Q: The target is a DUF3016 domain-containing protein from Rhodanobacteraceae: MLSRILAYALLATGALLAAPVHAAETPAGNITVTYEHPDQFTEARKLRALAPSRLDDGYLATLKTFIETRAGRMLPPGDHLAITVTDIDRAGSFEPWLGPRLQDVRIIKDIYPPRIDLHFRLTNGEGKLVREGTRKLRDPGFMYDTATRFGSGNLRYEKALLDRWLAKGPDKL

The starting design is a 63-residue minibinder: GIKYMFYAYPDGAVTFEYQDADDDDPASGKRIPLPIQYDEDSEEDRAELIRLIDESVDAVEAQ

A model of the two together, with the target as the first chain:
Amino acid sequence: MLSRILAYALLATGALLAAPVHAAETPAGNITVTYEHPDQFTEARKLRALAPSRLDDGYLATLKTFIETRAGRMLPPGDHLAITVTDIDRAGSFEPWLGPRLQDVRIIKDIYPPRIDLHFRLTNGEGKLVREGTRKLRDPGFMYDTATRFGSGNLRYEKALLDRWLAKGPDKL
Amino acid sequence: GIKYMFYAYPDGAVTFEYQDADDDDPASGKRIPLPIQYDEDSEEDRAELIRLIDESVDAVEAQ
């Protein structure tokens, strides 16, 4: 039997924790998410007009973390993806005319579909521009969309918009 | 706190959902169908929906 210690020593020379290095496929690339004038987003205007007493639930931070995590899973090592979100209109709306109990409760109806506008730049490890563009993410059938059919939780429709786009991969963004 | 959402479908079904305000795990939300066929043009249905929402919120907050 060839010395397993010598084979380990060669791998360990390249990586001190060599045995699990291949199992630690960390997320690749660098993700930058920026919100351009988020106080002017359709969602922000909707809240001010229809539910002004509602506290901000931190949706911008939640979506930023989601984008970073999801994009990291598809981005090759060394690539950088810069995303500038220019508008968000969350699924649902507020109907304060239904009474004071419902004035700050989000109501999900098919007439209130989600929408996210963004532009992006994808650069490779040499810093060269690979792809850029503007995307308007829409889902008019969102209440019956199979991607969100069995899910629950806050922002699932917005996460589905982003996931569908990011799932295309770096070659098809 | 607890965040609440309501889903009013075109076929009249209404679903109530609640989840901890700081929790964003989709599996942790609870979705409960309300016993109503909601017509938003009906004043009677609107009053019943509000009553069902009050009961549902009260029940969640009593846990």

How does it sit on the target?

A: All structures and binding outcomes here are computed rather than measured. The binder's first strand pairs with a target strand, with F6 and A8 making backbone hydrogen bonds along target R106 to I108. Binder Y9 and P10 rest against target Y144, and binder E17 forms a salt bridge with target R156. The binder's helix meets target L98, R101 and L102.

Q: How would you characterise binding after the binder swaps Y9I/R46L/I53V?

A: It is predicted to be impaired, so the start remains the current lead. Originally, Y9 lies against target M143 and Y144, R46 against L98, and I53 against L102. The new design cannot be placed reliably on the target, and no single swap can be blamed.

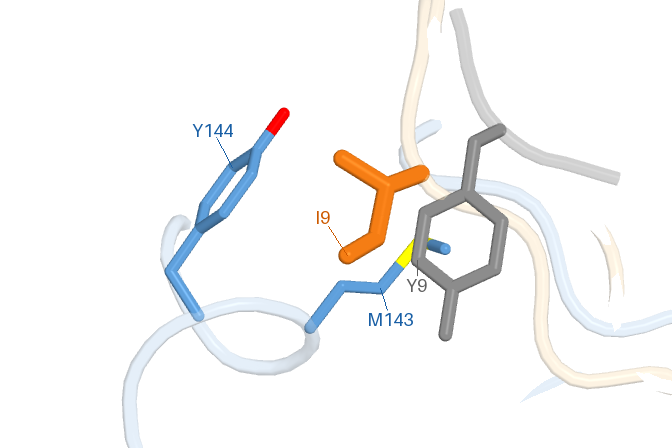
Y9I beside target M143 and Y144, with the old side chain gray, the new one orange and target residues blue. Only one of the repeated predictions is pictured each time, with dashes for its possible hydrogen bonds; only those that persist from model to model count as bonds in the text.

Q: Does Y7R/E17P/Q19S reduce affinity?

A: Yes, predicted affinity decreases. In the current lead, Y7 and E17 both engage target R156, while Q19 only grazes the target. The variant has no dependable binding geometry. Arginine may repel R156, and proline may disturb the second strand, but these effects are not separated.

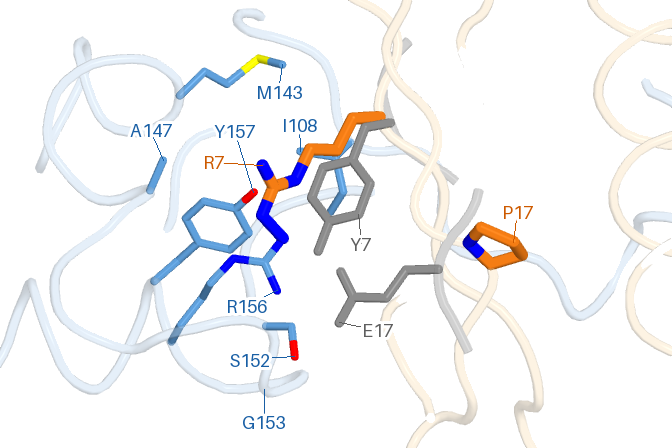
Y7R and E17P near target I108, G153, R156 and Y157.

Q: After Y4W/F6V, does binding go down?

A: No, predicted binding rises sharply, and this becomes the current lead. Where Y4 hardly reaches the target, W4 rests on V105 and makes a backbone hydrogen bond with R106. Binder V6 keeps the strand pairing and adds contact with target I107. A compact, strand-favoring valine may let the strands fit more closely, though both swaps arrive together.

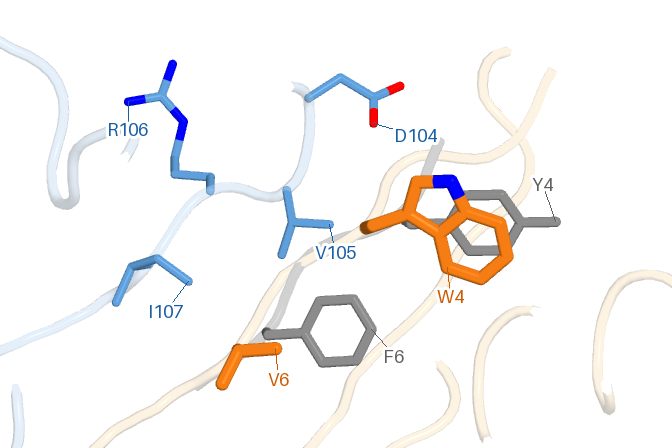
Y4W and F6V alongside target V105, R106 and I107.

Q: Would you keep V6Y or drop it?

A: Drop it; predicted binding suffers badly. Valine fits against target V105 and I107, whereas tyrosine leaves no trustworthy model of the complex. This suggests there is little room for an aromatic ring in the middle of the paired strand.

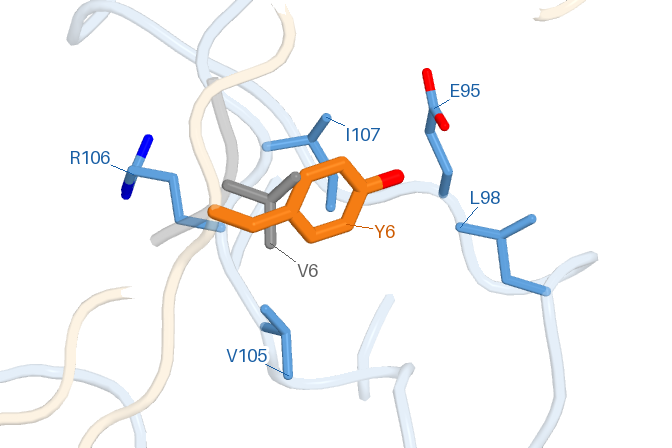
V6Y near target L98, V105 and I107.

Q: What is the binding outcome of P10N?

A: Greatly impaired binding is predicted. Proline, in the loop after the first strand, nestles against target D110 and Y144. Asparagine hydrogen-bonds to both, but the binder's helix loses contacts with target W97 and R101. Proline's shape and rigidity may be worth more than the polar bonds.

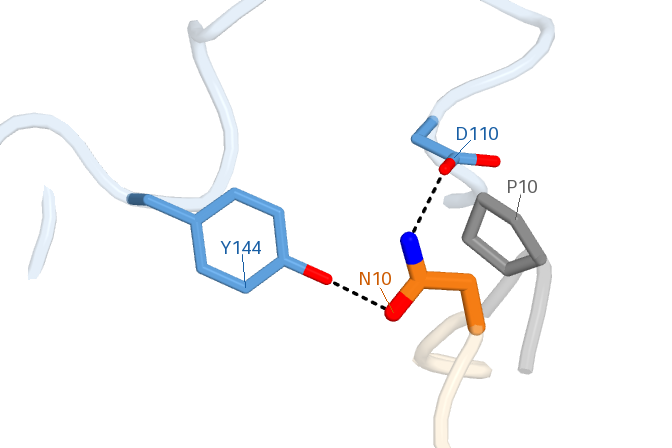
P10N beside target D110 and Y144.

Q: Does D54E lower affinity?

A: No, predicted affinity increases, making this the current lead. On the helix, D54 forms a salt bridge with target R101; E54 instead lies against R101 and L102. Binder I50 also shifts from target W97 to L102. Glutamate's extra methylene plausibly helps it reach this surface.

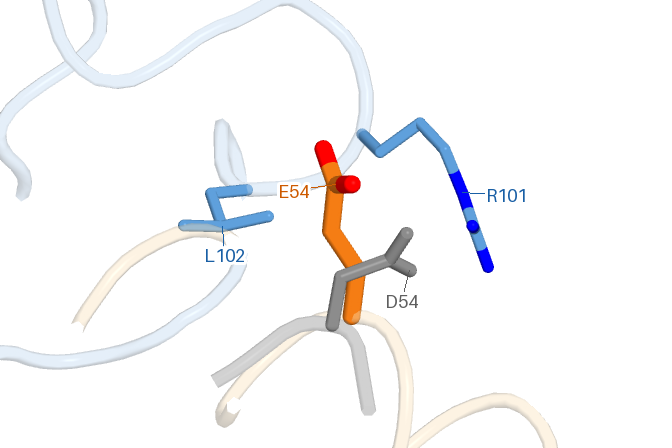
D54E with target R101 and L102.

Q: Does binding fall with A21M/R31K?

A: No, it stays level in the predictions, and the current lead stands. Loop position 21 only skims the target with either residue. On the third strand, lysine loses arginine's hydrogen bond to the target G151 backbone and still puts positive charge near target R156.

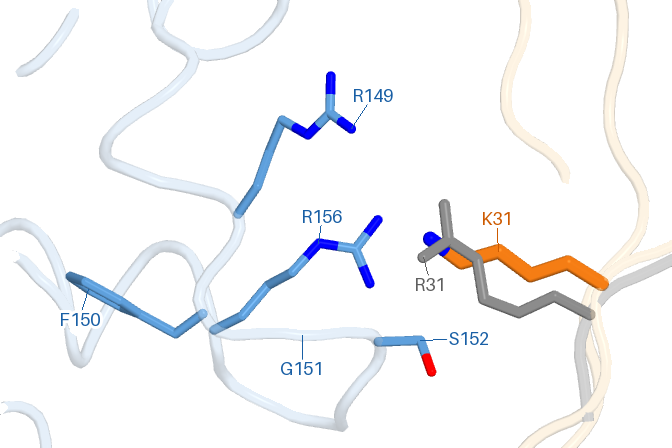
R31K near target G151, S152 and R156.

Q: Is W4M/P10N/R31Y one to keep or drop?

A: Drop it; modelled binding is far weaker. M4 preserves tryptophan's contacts, and Y31 replaces a like-charge pairing with a hydrogen bond to target R156. N10 again trades proline's close fit for hydrogen bonds. Since P10N does badly alone, it is the likeliest cause.

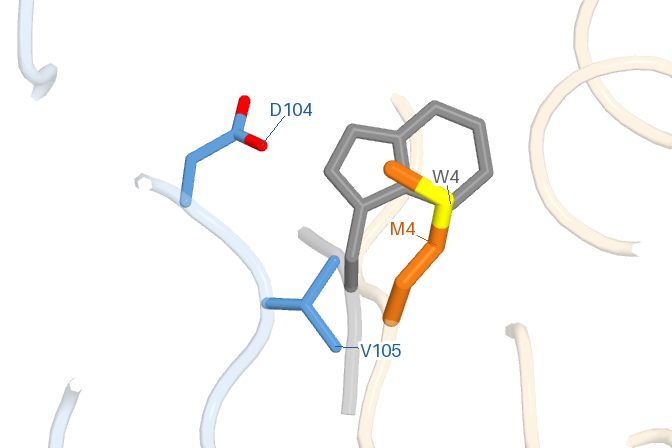
W4M beside target D104 and V105.

Q: How does binding respond to K3I/A21E?

A: It is predicted to be unchanged, so neither swap carries forward. I3 gives up lysine's salt bridge with target D57 but still touches N154. E21 brings negative charge near target D56, where alanine has none. These peripheral charges seem to matter little.

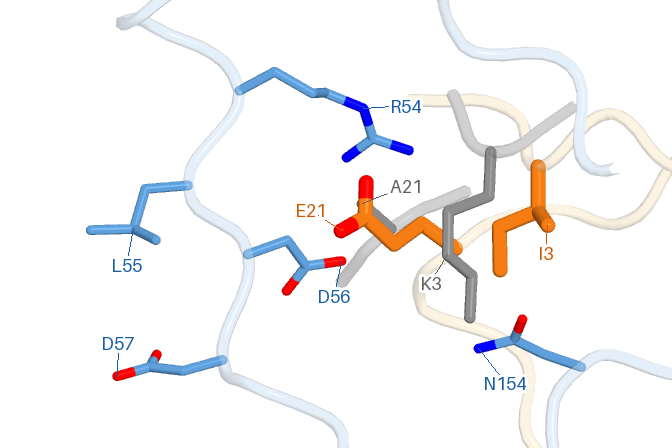
K3I and A21E near target D56, D57 and N154.

Q: Does M5Y/A21R/A27L weaken affinity?

A: No, computed affinity seems steady, and the current lead stays. M5 touches target I108 and N154, while Y5 leans on R106 and hydrogen-bonds to N154, perhaps an even trade. Binder loop positions 21 and 27 go from glancing contact to nothing lasting.

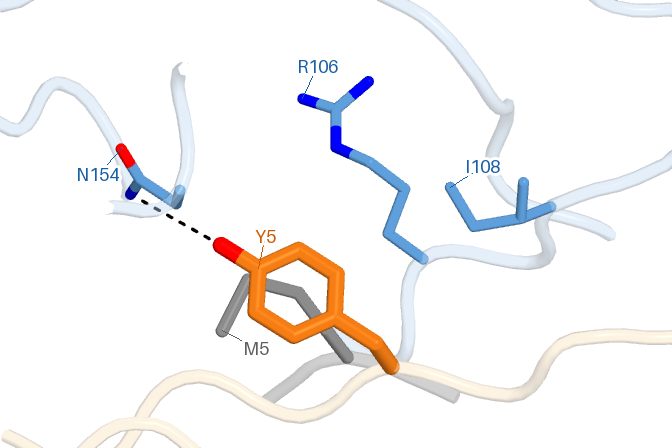
M5Y among target R106, I108 and N154.

Q: With P10W/E17Y/A27Y, does binding go down?

A: Yes, predicted binding goes down. W10 scarcely reaches proline's patch, and Y17 loses the salt bridge with target R156. Y27 gains hydrogen bonds to the backbone of target T148 and R149, which apparently do not make up for the losses.

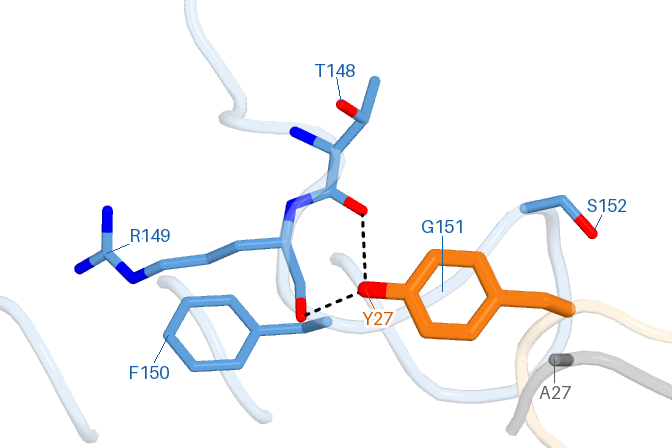
A27Y beside target T148, R149 and G151.

Q: Would you keep or drop Y9F?

A: Either way; predicted binding doesn't shift, so tyrosine stays. Both rings lie against target M143 and R149, suggesting that the hydroxyl adds little at this end of the first strand.

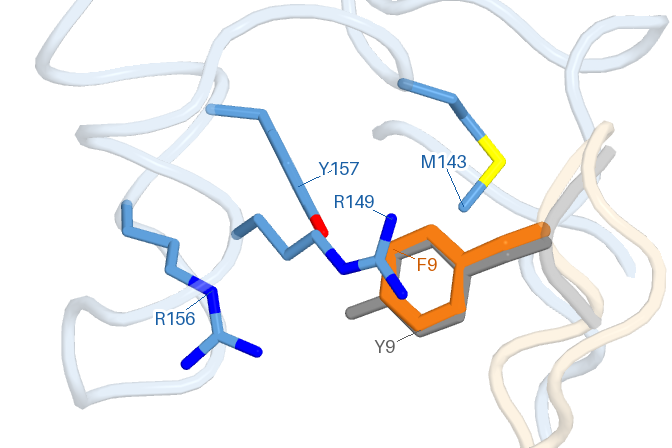
Y9F with target M143 and R149.

Q: How would you describe the outcome of Y7N/A8I/E40Y?

A: Improved binding is predicted, and this becomes the current lead. N7 still touches target I108, but hydrogen-bonds to Y157 rather than R156. I8 keeps alanine's backbone bond and adds contact with target K109, while loop residue Y40 loses glutamate's salt bridge to that lysine. Isoleucine suits strands and could cover the lysine's hydrocarbon stem, but the gain belongs to the three swaps together.

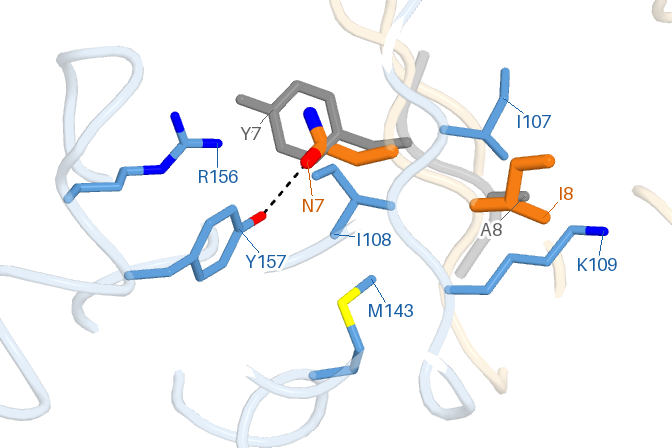
Y7N and A8I near target I108, K109, R156 and Y157.

Q: Does A21G/I53L cost any affinity?

A: No, expected affinity holds steady, and the current lead is retained. Glycine removes a faint contact with target D57. On the helix, leucine meets target L102 as isoleucine does, so either hydrophobic shape seems to serve.

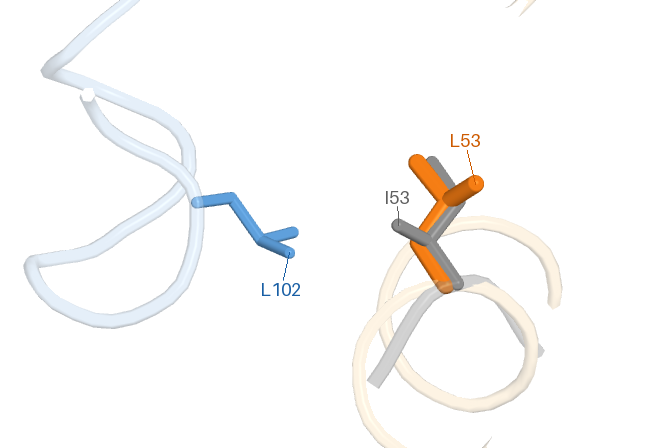
I53L beside target L102.

Q: After V6Y/I8D/Y9E, does binding decline?

A: Yes, predicted binding falls steeply. The binder shifts, and the backbone bonds from positions 4, 6 and 8 disappear. Y6 now meets target I108 and R156, D8 only brushes the target, and E9 loses the ring's contacts. V6Y is damaging alone, and two acids in place of nonpolar surfaces may add to the harm.

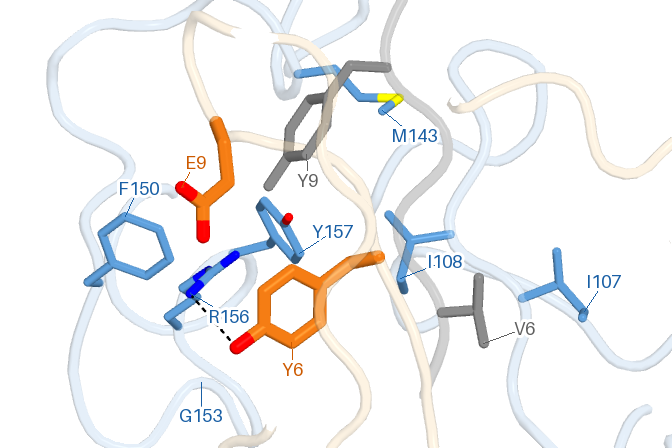
V6Y and Y9E near target I108, M143 and R156.

Q: Should K3Y/W4Y be kept or dropped?

A: Either would do; modelled binding is about the same, and the current lead stays. Y3 trades contact with target D57 for hydrogen bonds to R90 and R106. Binder Y4 keeps tryptophan's contacts. Tyrosine's return without an evident cost hints that F6V drives the earlier gain from Y4W/F6V.

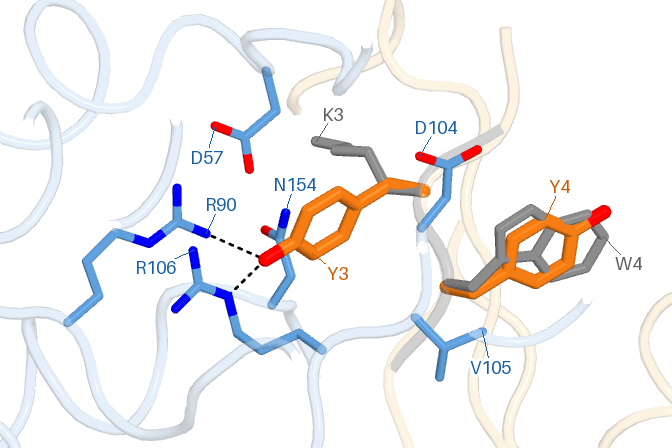
K3Y and W4Y among target D57, R90, V105 and R106.

Q: What happens to binding with V6M/D58W?

A: It is predicted to be severely impaired. M6 retains the backbone bonds but touches target I107 instead of V105. On the helix, W58 rests against target R101 in place of aspartate's salt bridge. A longer side chain at position 6, the lost charge pair, or both could be responsible.

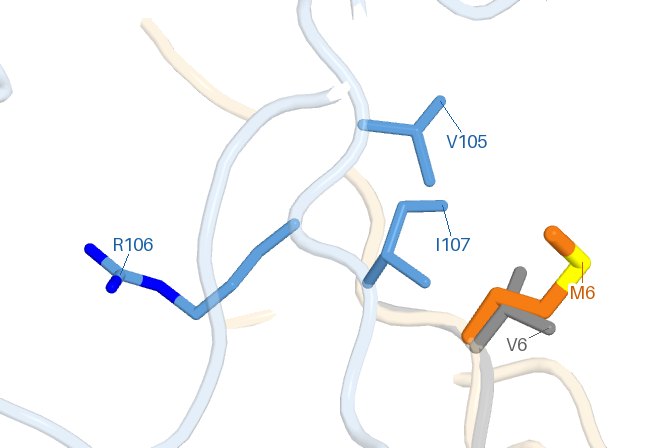
V6M alongside target V105, R106 and I107.

Q: Does E54K reduce affinity?

A: No, predicted affinity seems steady, so glutamate stays. E54 lies against target R101, while K54 lies against L102. Since lysine matches glutamate and glutamate beats aspartate, reach appears to matter more than charge here.

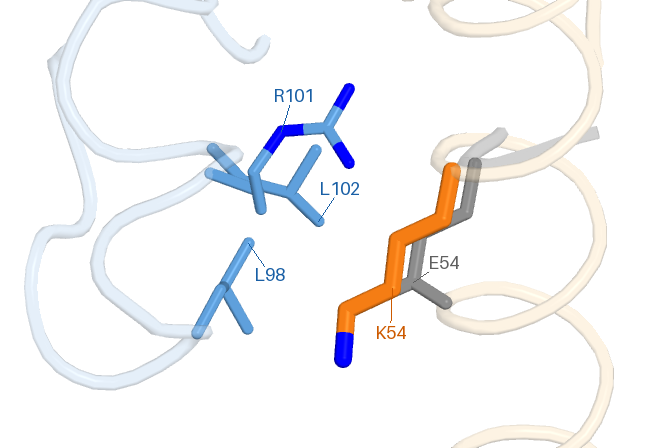
E54K near target L98, R101 and L102.

Q: Does binding drop after I8V?

A: No, it is predicted to stay level, and isoleucine is retained. Both residues make the backbone bond with target I108 and touch K109, so the smaller branched side chain seems sufficient.

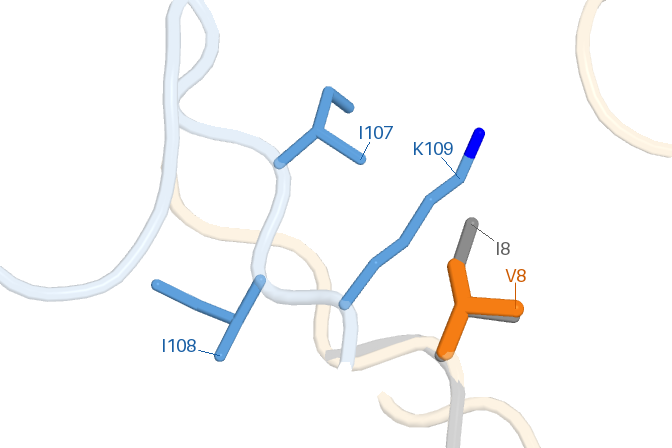
I8V beside target I107, I108 and K109.

Q: Which design ranks best overall?

A: The one carrying Y4W/F6V/Y7N/A8I/E40Y/D54E, predicted to bind far better than the start: GIKWMVNIYPDGAVTFEYQDADDDDPASGKRIPLPIQYDYDSEEDRAELIRLIEESVDAVEAQ

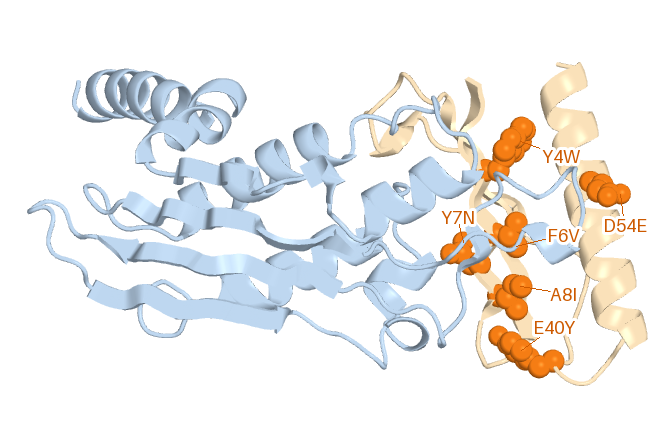
The whole final complex, with the target pale blue, the binder pale orange and side chains that differ from the start as orange spheres.

Q: What does this target want from a binder?

A: The predictions favor a strand that pairs with target R106 to I108 through the backbone of binder positions 4, 6 and 8. Compact valine is preferred at 6, while tryptophan or tyrosine serves at 4, and isoleucine or valine at 8, alongside asparagine at 7. An aromatic ring at 9 and proline at 10 cover the patch around target M143 and Y144.

On the helix, they favor hydrophobic residues at 50 and 53 against target L98 and L102, and a side chain longer than aspartate at 54. The acids at 17 and 58, paired with target R156 and R101, seem worth keeping, though neither is swapped alone. Binder positions 3 and 21 appear tolerant.

The predictions argue against bulk at 6, replacing the proline at 10 and, less certainly, acids at 8 and 9. Extra hydrogen bonds alone do not promise stronger predicted binding.